The target is a hydrogenase maturation protease from Rhodospirillales.

Target sequence: MVRRVSAILVIGIGHSFRTDDGIGPKLAELVAARHLADVTAITHHGEGTGLMELWSGADRVILIDATISGAAPGTIRQWDANNPLPAGLFPTGSHLFGVAEGIELARRLGRLPPSLTIIGIEAADLARGEALSPAVEAALPQALQTVLDLISG

Starting binder sequence: MSEEELKELGAEFGAKVYFDPANKKYVVSYGGEVFSISPEPEEDSEEQKEAFRRLVRLIGELANLEKRESQ

Computed backbone of the complex, before any changes:
């Protein structure tokens, strides 16, 4: 069966009203504004069972989310989801089943996309409202370049 | 979700599904694995119920898949 979805799906995870939890949606917006061929950029609130339905049929998925690990805010990290993700790094917020849990369940079920890359940006604050913190906002240019490099590579 | 809805969902997939009021969590147990999920009361309770049903279904699919592999 031939699938007819974009070759590359960029998913920005988070909520724009929760300060640094808005980094994923912001980056997805910036990628979408580039109008790149064969790239779809969308946002998602991070409920893990719905993510499996969302990425079904995509060849390459780039997922962008905030992390909470004790690293300096604005730190950018990257994981290949063919390997297990570190526990506890990705905030679940109010969701029953979060991003990390959804990825692990998909792995055990054989439902991961052929390529799934996770980009994490370390958050300073998740409770401050609408604007990104200064440290996370300063990381935006490098985070965007990281995503664009993955798309072109 | 009501206690009867949880029991019916669990019976459909051969799982133990219940709400733990002391810890305010839904619990799903199958094949020795236990998942606990902290629901929040919100105006979007139907979406949360649907997500939870989806989760229990997927856990049941996983358990069936792993049972076949252990044969």
């Amino acid at each position: 069966m031939v699938r007819r979805v974009s070759a590359i799906l960029v998913i920005g995870i988070g909520h724009s009203f929760r300060t640094d939890d808005g980094i994923g949606p912001k980056l997805a917006e910036l990628v979408a504004a580039r109008h790149l061929a064969d790239v779809t950029a969308i946002t998602h609130h991070g409920e893990g069972t719905g993510l499996m339905e969302l990425w079904s049929g995509a060849d390459r998925v780039i997922l962008i989310d905030a992390t909470i690990s004790g690293a300096a805010p604005g730190t950018i990290r990257q994981w290949d989801a063919n390997n297990p993700l570190p526990a506890g790094l990705f905030p679940t917020g109010s969701h029953l089943f979060g991003v990390a849990e959804g990825i692990e369940l998909a792995r055990r079920l054989g439902r991961l996309p052929p390529s799934l890359t996770i980009i994490g940006i370390e958050a300073a604050d998740l409770a401050r409202g609408e604007a990104l913190s200064p440290a996370v906002e300063a990381a935006l240019p490098q985070a965007l370049q990281t995503v664009l490099d993955l798309i072109s590579g | 979700m009501s206690e009867e809805e949880l029991k019916e969902l669990g019976a459909e997939f051969g799982a133990k599904v219940y709400f733990d009021p002391a810890n305010k969590k839904y619990v799903v147990s199958y094949g020795g694995e236990v998942f606990s999920i902290s629901p929040e009361p919100e105006e979007d309770s139907e979406e949360q119920k649907e997500a939870f049903r989806r989760l229990v279904r997927l856990i049941g699919e996983l358990a069936n898949l792993e049972k076949r592999e252990s044969q």

All structures and binding effects described here are computed predictions, and none has been measured.

With Leu6Met in place, predicted binding rises sharply over that of the starting binder. Leu6, in the binder's first helix, has no stable contact with the target, and methionine only grazes target Leu96. Elsewhere, binder Phe35 settles against target Phe97 and Leu105, and binder Ser38 gains a backbone-to-backbone hydrogen bond with target Leu96. The benefit may therefore be indirect, coming from how the binder seats itself. This becomes the working design, on which mutations are made and judged until a better one replaces it.

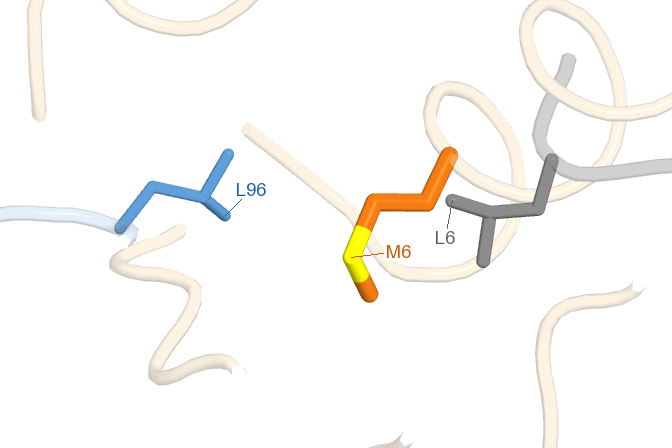
Leu6Met beside target Leu96, with the earlier binder overlaid on the new pose, the old side chain gray, the new one orange and target residues blue. In every panel, a dashed line is a polar contact in that particular model; the discussion ignores those that don't recur across predictions.

With Arg54Met + Leu58Ala introduced, the modelled affinity falls steeply, and the binder can no longer be placed reliably. In the working design, these second-helix residues do different jobs: Arg54 forms a salt bridge with target Glu47 and hydrogen-bonds to target Thr49, while Leu58 lies against target Met52, Leu105 and Leu109. The pair removes charge and hydrophobic bulk together, so either loss could be responsible.

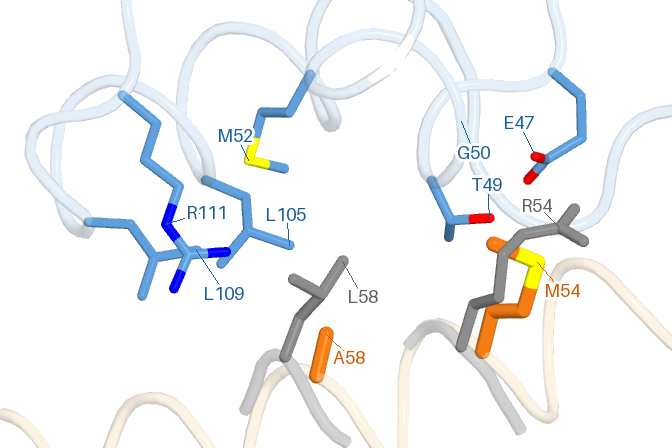
Arg54Met + Leu58Ala overlaid on the earlier pose, with target residues including Glu47, Thr49, Met52, Leu105 and Leu109.

With Glu40Tyr applied, binding is expected to be reduced. This binder loop residue rests against target Ser94 as glutamate, but against target Leu96 as tyrosine. A rigid aromatic ring may suit the position less well than a flexible, charged side chain. Glu40 stays.

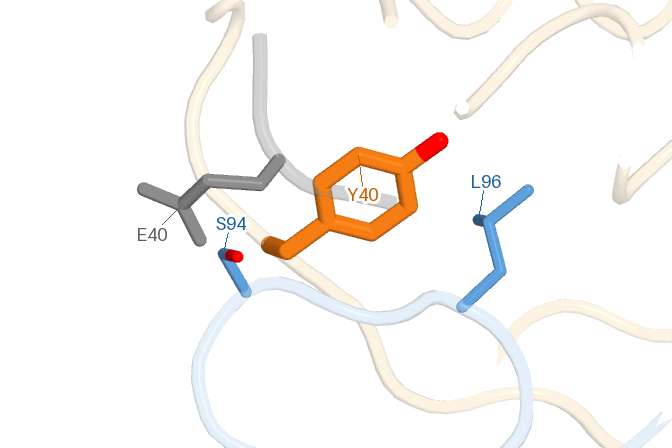
Glu40Tyr with target Ser94 and Leu96.

With Ser38Asn in place, predicted binding stays about level. Asparagine keeps this loop position's backbone bond to target Leu96, adds a hydrogen bond to the backbone of target His95, and nestles against both residues. Binder Pro41 and Glu42 also engage the target loop, but binder Gln48 loses its hydrogen bond to the backbone of target Ser94. The gains and the loss may offset each other, and the working design keeps serine.

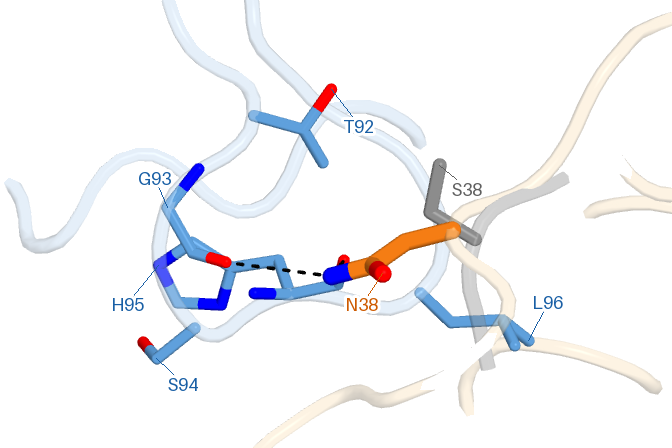
Ser38Asn beside the target loop from Thr92 to Leu96.

With Leu62Ala introduced, computed affinity drops heavily, leaving no dependable model of the complex. Leu62, on the binder's second helix, sits against target Arg108 and Leu109. Alanine is probably too short to cover the target's leucine and the hydrocarbon stem of its arginine. As a single mutation, this is direct evidence that the predictions depend on Leu62, which is retained.

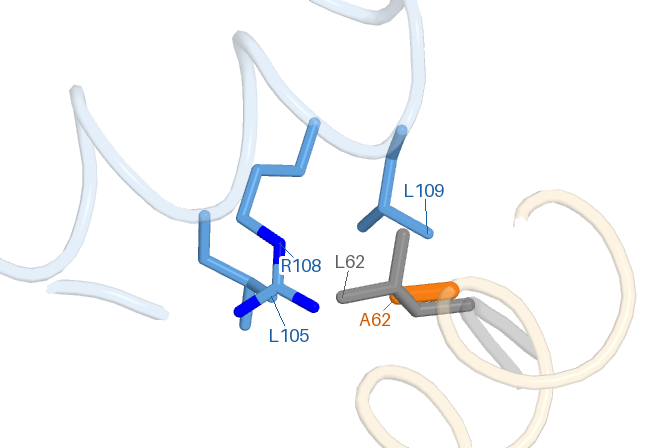
Leu62Ala with target Leu105, Arg108 and Leu109.

With Glu33Val applied, binding is predicted to be roughly maintained. Glu33, on the binder's third strand, forms a salt bridge with target Arg108, which valine merely brushes. The bridge thus appears dispensable, as charge pairs often are when water competes for both partners. The mutation brings no clear gain and is not adopted here.

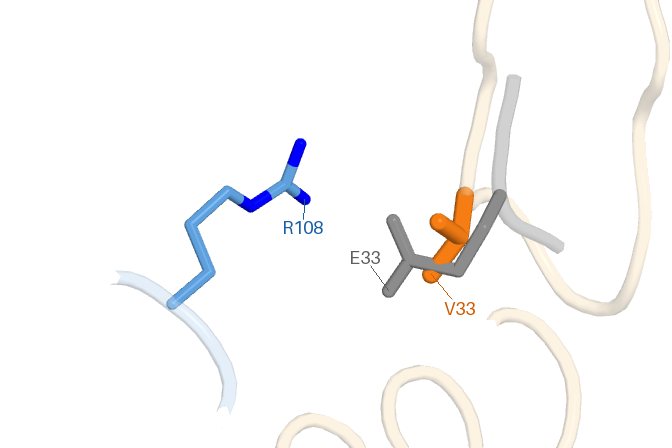
Glu33Val beside target Arg108.

With Ala51Ile in place, predicted binding rises. Alanine at this second-helix position contacts only target Glu47, whereas isoleucine also reaches target Leu96. The larger, branched side chain plausibly fills space beside that leucine and shields it from water. The improvement comes even though binder Gln48 loses its hydrogen bond to the backbone of target Ser94. The working design now carries Leu6Met + Ala51Ile.

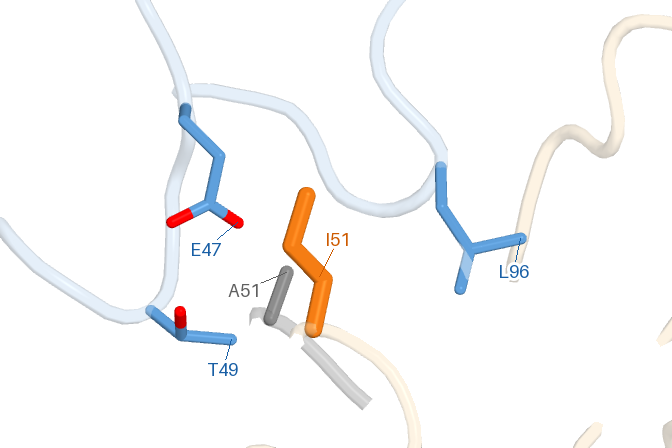
Ala51Ile with target Glu47, Thr49 and Leu96.

With Met6Lys + Glu33Val introduced, modelled affinity falls far below that of the working design. Lysine skims target Leu96 much as methionine does, valine gives up the salt bridge to target Arg108, and binder Glu40 gains contact with target Leu96. Because Glu33Val alone is tolerated in the Ala51 background, suspicion falls on the new charge at position 6. The contacts do not establish this, and neither mutation is kept.

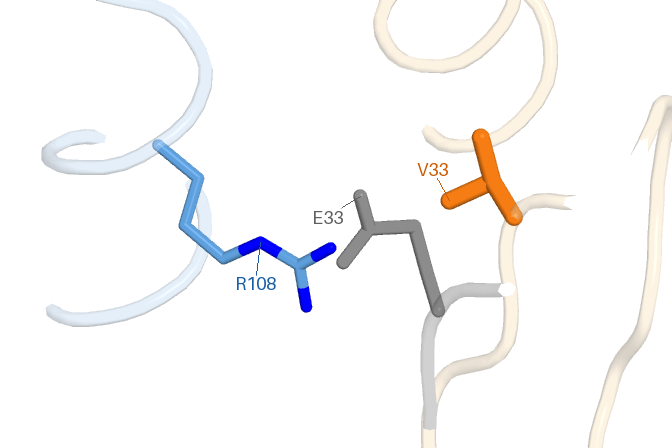
The Glu33Val half of the pair, beside target Arg108.

With Ser38Leu applied, binding is expected to be greatly reduced. In the working design, serine touches target Thr92 and pairs its backbone with that of target Leu96, but leucine holds no lasting contact with the target. Since leucine has the same backbone groups, the likely difficulty is that its bulky nonpolar side chain keeps the binder and target loops from closing together. The design is set aside.

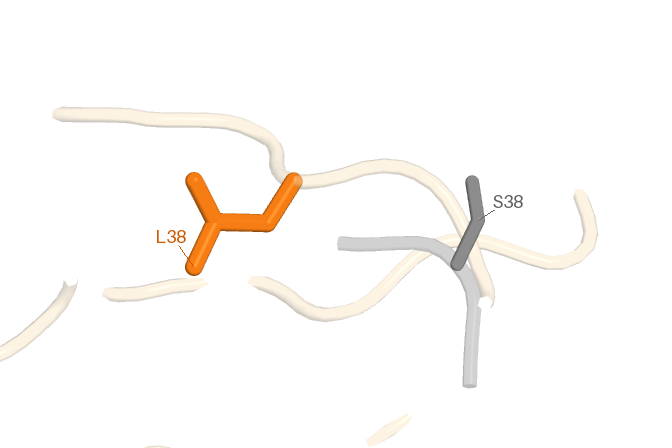
Ser38Leu with the earlier binder overlaid on the new pose and no target residue near enough to draw.

With Met6Tyr + Glu33Thr in place, predicted binding falls sharply. Tyrosine, like methionine, makes only glancing contact with target Leu96, and threonine replaces the salt bridge to target Arg108 with a hydrogen bond. Binder Ser38 also loses its backbone bond to target Leu96. That bond first appears with Met6, so the ring may be disturbing the seating that methionine supports, although the mutations are not separated here. Both are discarded.

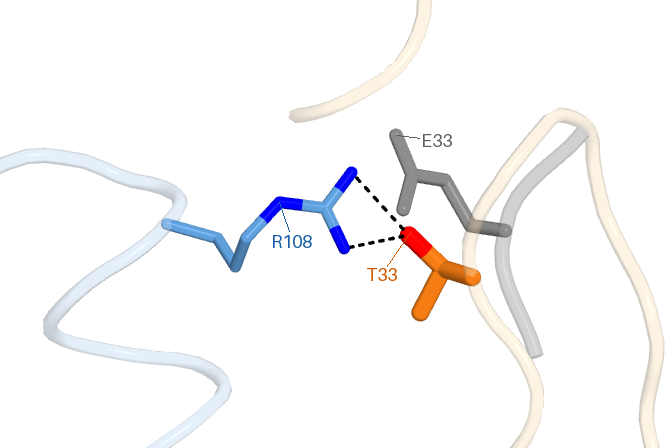
The Glu33Thr half of the pair, beside target Arg108.

With Gln48Lys + Arg54Ala introduced, computed affinity drops steeply, and no trustworthy bound arrangement emerges. Both positions lie on the binder's second helix. Gln48 only just reaches target Leu96, while Arg54 makes polar bonds to target Glu47 and Thr49 that alanine cannot supply. Losing the arginine is a plausible cause, but the new lysine may contribute too. The working design is unchanged.

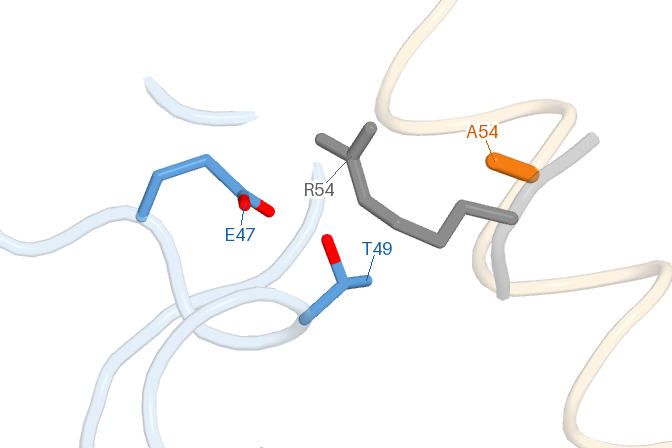
Arg54Ala overlaid on the earlier pose, with target Glu47 and Thr49.

With Arg54His + Leu65Val applied, binding is predicted to be reduced. Histidine still leans on target Thr49 but makes neither the hydrogen bond to it nor the salt bridge to target Glu47. Farther along the same helix, valine loses leucine's contact with target Leu109 and only grazes target Arg108. The binder shifts: its Phe35 leaves target Phe97 and Leu105, its Ile37 moves from target Leu96 to Phe97, and its Ser38 engages target His95. The shorter side chains seem to hold the helix less well, and neither is carried forward.

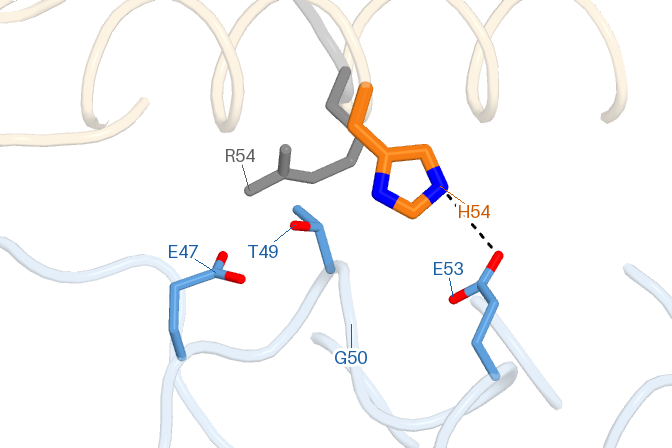
Arg54His with target Glu47, Thr49, Gly50 and Glu53.

With Glu33Ala + Ile37Leu in place, modelled binding falls by a large margin. On the binder's third strand, alanine loses touch with target Arg108, and leucine lies against target Phe97 where isoleucine meets target Leu96. Given that valine can replace Glu33, the altered branching at position 37 is a reasonable suspect, especially as isoleucine generally suits strands better. Alanine could also be at fault, and the pair is dropped.

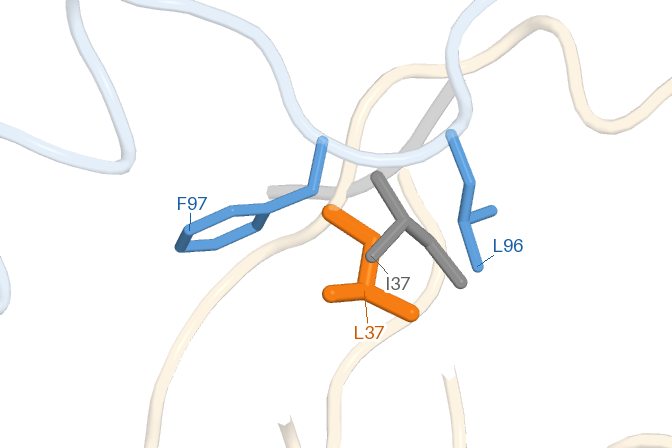
Ile37Leu with target Leu96 and Phe97.

With Gln48Leu introduced, the predicted affinity of the binder for the target falls. Glutamine's faint contact with target Leu96 disappears, and the binder moves. Its Glu40 engages target Ser94 and His95, and its Glu42 forms a salt bridge with target Arg128. Meanwhile, binder Phe35 comes away from target Phe97 and Leu105, and binder Ile37 from target Leu96. The new, mostly polar contacts apparently fail to repay the lost hydrophobic packing, so Gln48 stays.

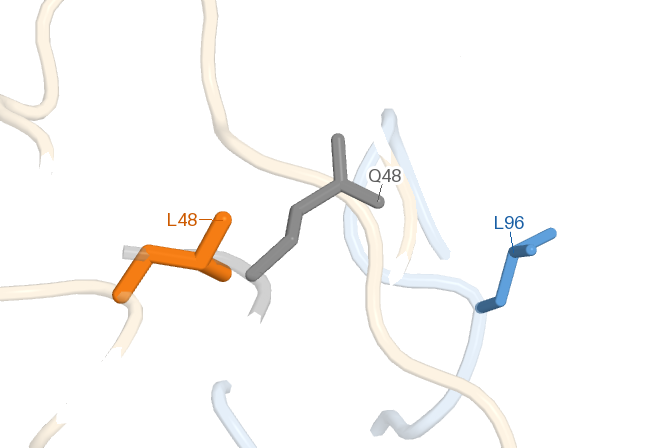
Gln48Leu with target Leu96.

With Phe52Asp applied, binding is expected to be severely reduced, and the binder's placement becomes uncertain. Phe52, on the second helix, presses against target Leu96. Aspartate removes that broad nonpolar surface and puts a charge where it would probably be costly to bury. It may also unsettle the binder's own packing. Phenylalanine is retained.

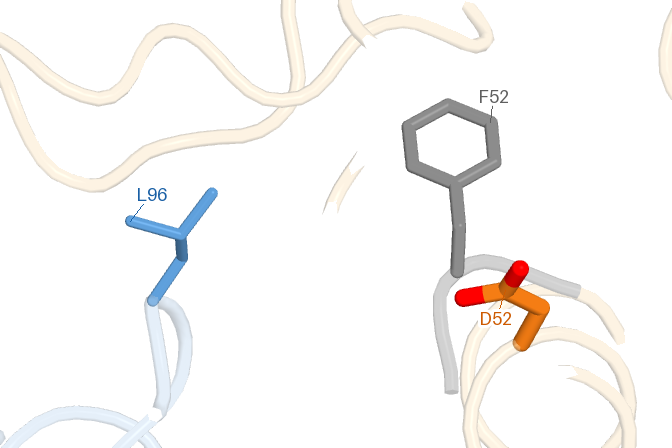
Phe52Asp with target Leu96.

With Glu40Arg in place, computed binding stays about level. In the current working design, glutamate lightly touches target Gly93 and Ser94. Arginine hydrogen-bonds to the backbone of the former and rests against the latter. Reversing the charge makes little difference, which suggests that this loop position needs no particular charge. The mutation is not taken up.

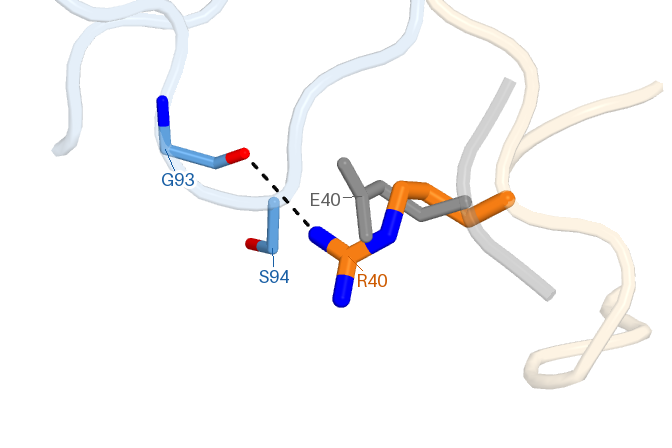
Glu40Arg with target Gly93 and Ser94.

With Ile51Met introduced, modelled affinity falls sharply. Methionine keeps the contact with target Glu47 but not with target Leu96, and binder Ile37 loses its hold on that leucine as well. Alanine also misses target Leu96 from this position, so isoleucine's advantage seems to lie in its shape as well as its hydrophobicity. Ile51 stays.

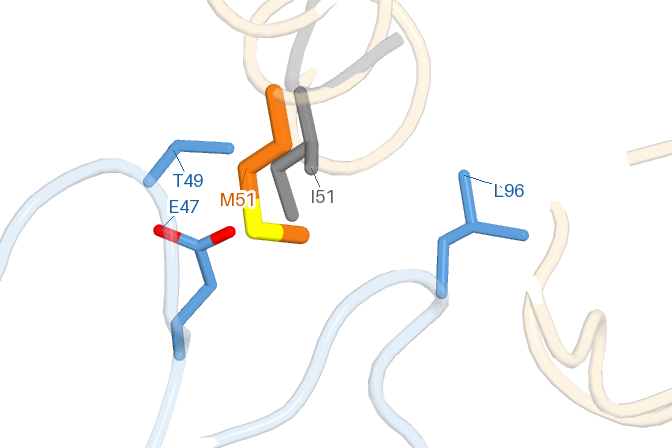
Ile51Met with target Glu47, Thr49 and Leu96.

With Glu33Trp + Leu65Phe applied, binding is predicted to be much reduced. Tryptophan lies against target Arg108 in place of the salt bridge, while phenylalanine exchanges leucine's packing against target Leu109 for marginal contact with target Arg108 and Leu109. One or both rings may fit this part of the surface poorly, but their effects cannot be told apart. Neither is kept.

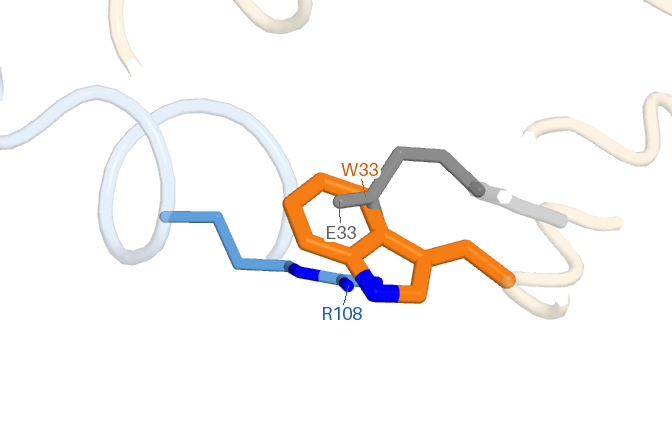
Glu33Trp beside target Arg108.

With Glu33Val + Ser38Asn in place, predicted binding rises. Valine gives up the salt bridge and just brushes target Arg108. Asparagine loses serine's contact with target Thr92, but keeps the backbone pairing with target Leu96, rests against it, and hydrogen-bonds to the backbones of target Gly93 and His95. New salt bridges join binder Lys25 to target Glu101 and binder Glu42 to target Arg18. Each mutation alone is about neutral in the Ala51 background, so the gain may depend on their combination, on Ile51, or on both. The pair joins the working design.

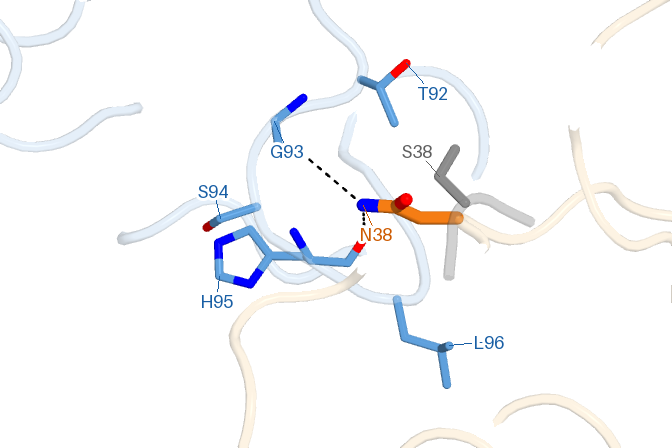
The Ser38Asn half of the pair, beside the target loop from Thr92 to Leu96.

The best design overall is Leu6Met + Glu33Val + Ser38Asn + Ala51Ile. It is predicted to bind far better than the starting binder, and its interface is modelled with confidence.

Final binder sequence: MSEEEMKELGAEFGAKVYFDPANKKYVVSYGGVVFSINPEPEEDSEEQKEIFRRLVRLIGELANLEKRESQ

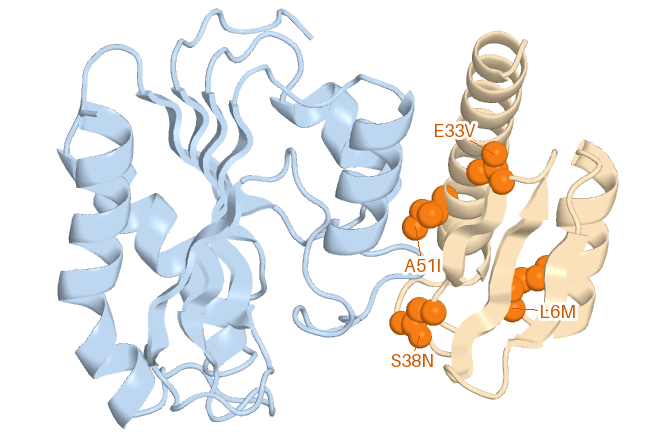
The whole final complex, with the target pale blue, the binder pale orange and the side chains that differ from the start as orange spheres.

Against this target, the predictions favor a helix with a leucine-rich face and charged residues around it. Binder Leu55, Leu58, Leu62 and Leu65 cover a target patch that includes Met52, Phe97, Leu105 and Leu109, helped by Phe35 from the binder's third strand. The evidence for keeping a full-sized side chain is clearest at Leu62. Binder Arg54 pairs with target Glu47 and Thr49, and every design that replaces it fares worse, though always alongside another mutation. Binder Lys25, Glu42, Glu61 and Glu66 form salt bridges with target Glu101, Arg18, Arg111 and Arg108, respectively, but their individual worth is untested.

The predictions also favor a close fit around target Leu96 and its loop. This calls for branched hydrophobic residues at binder positions 37 and 51, phenylalanine at 52, and a small polar residue at 38 that preserves the backbone pairing, with asparagine doing best when accompanied by Val33. Binder Met6 and Gln48 are worth keeping despite their slight direct contacts, whereas position 33 can do without its salt bridge and position 40 accepts either charge. The changes to avoid in the binder are shortening Leu62 or Arg54, putting aspartate at 52, and placing leucine at 38 or 48, tyrosine at 40 or methionine at 51. Lysine or tyrosine at 6, leucine at 37 and large rings at 33 and 65 also look unfavorable, on the weaker evidence of paired mutations.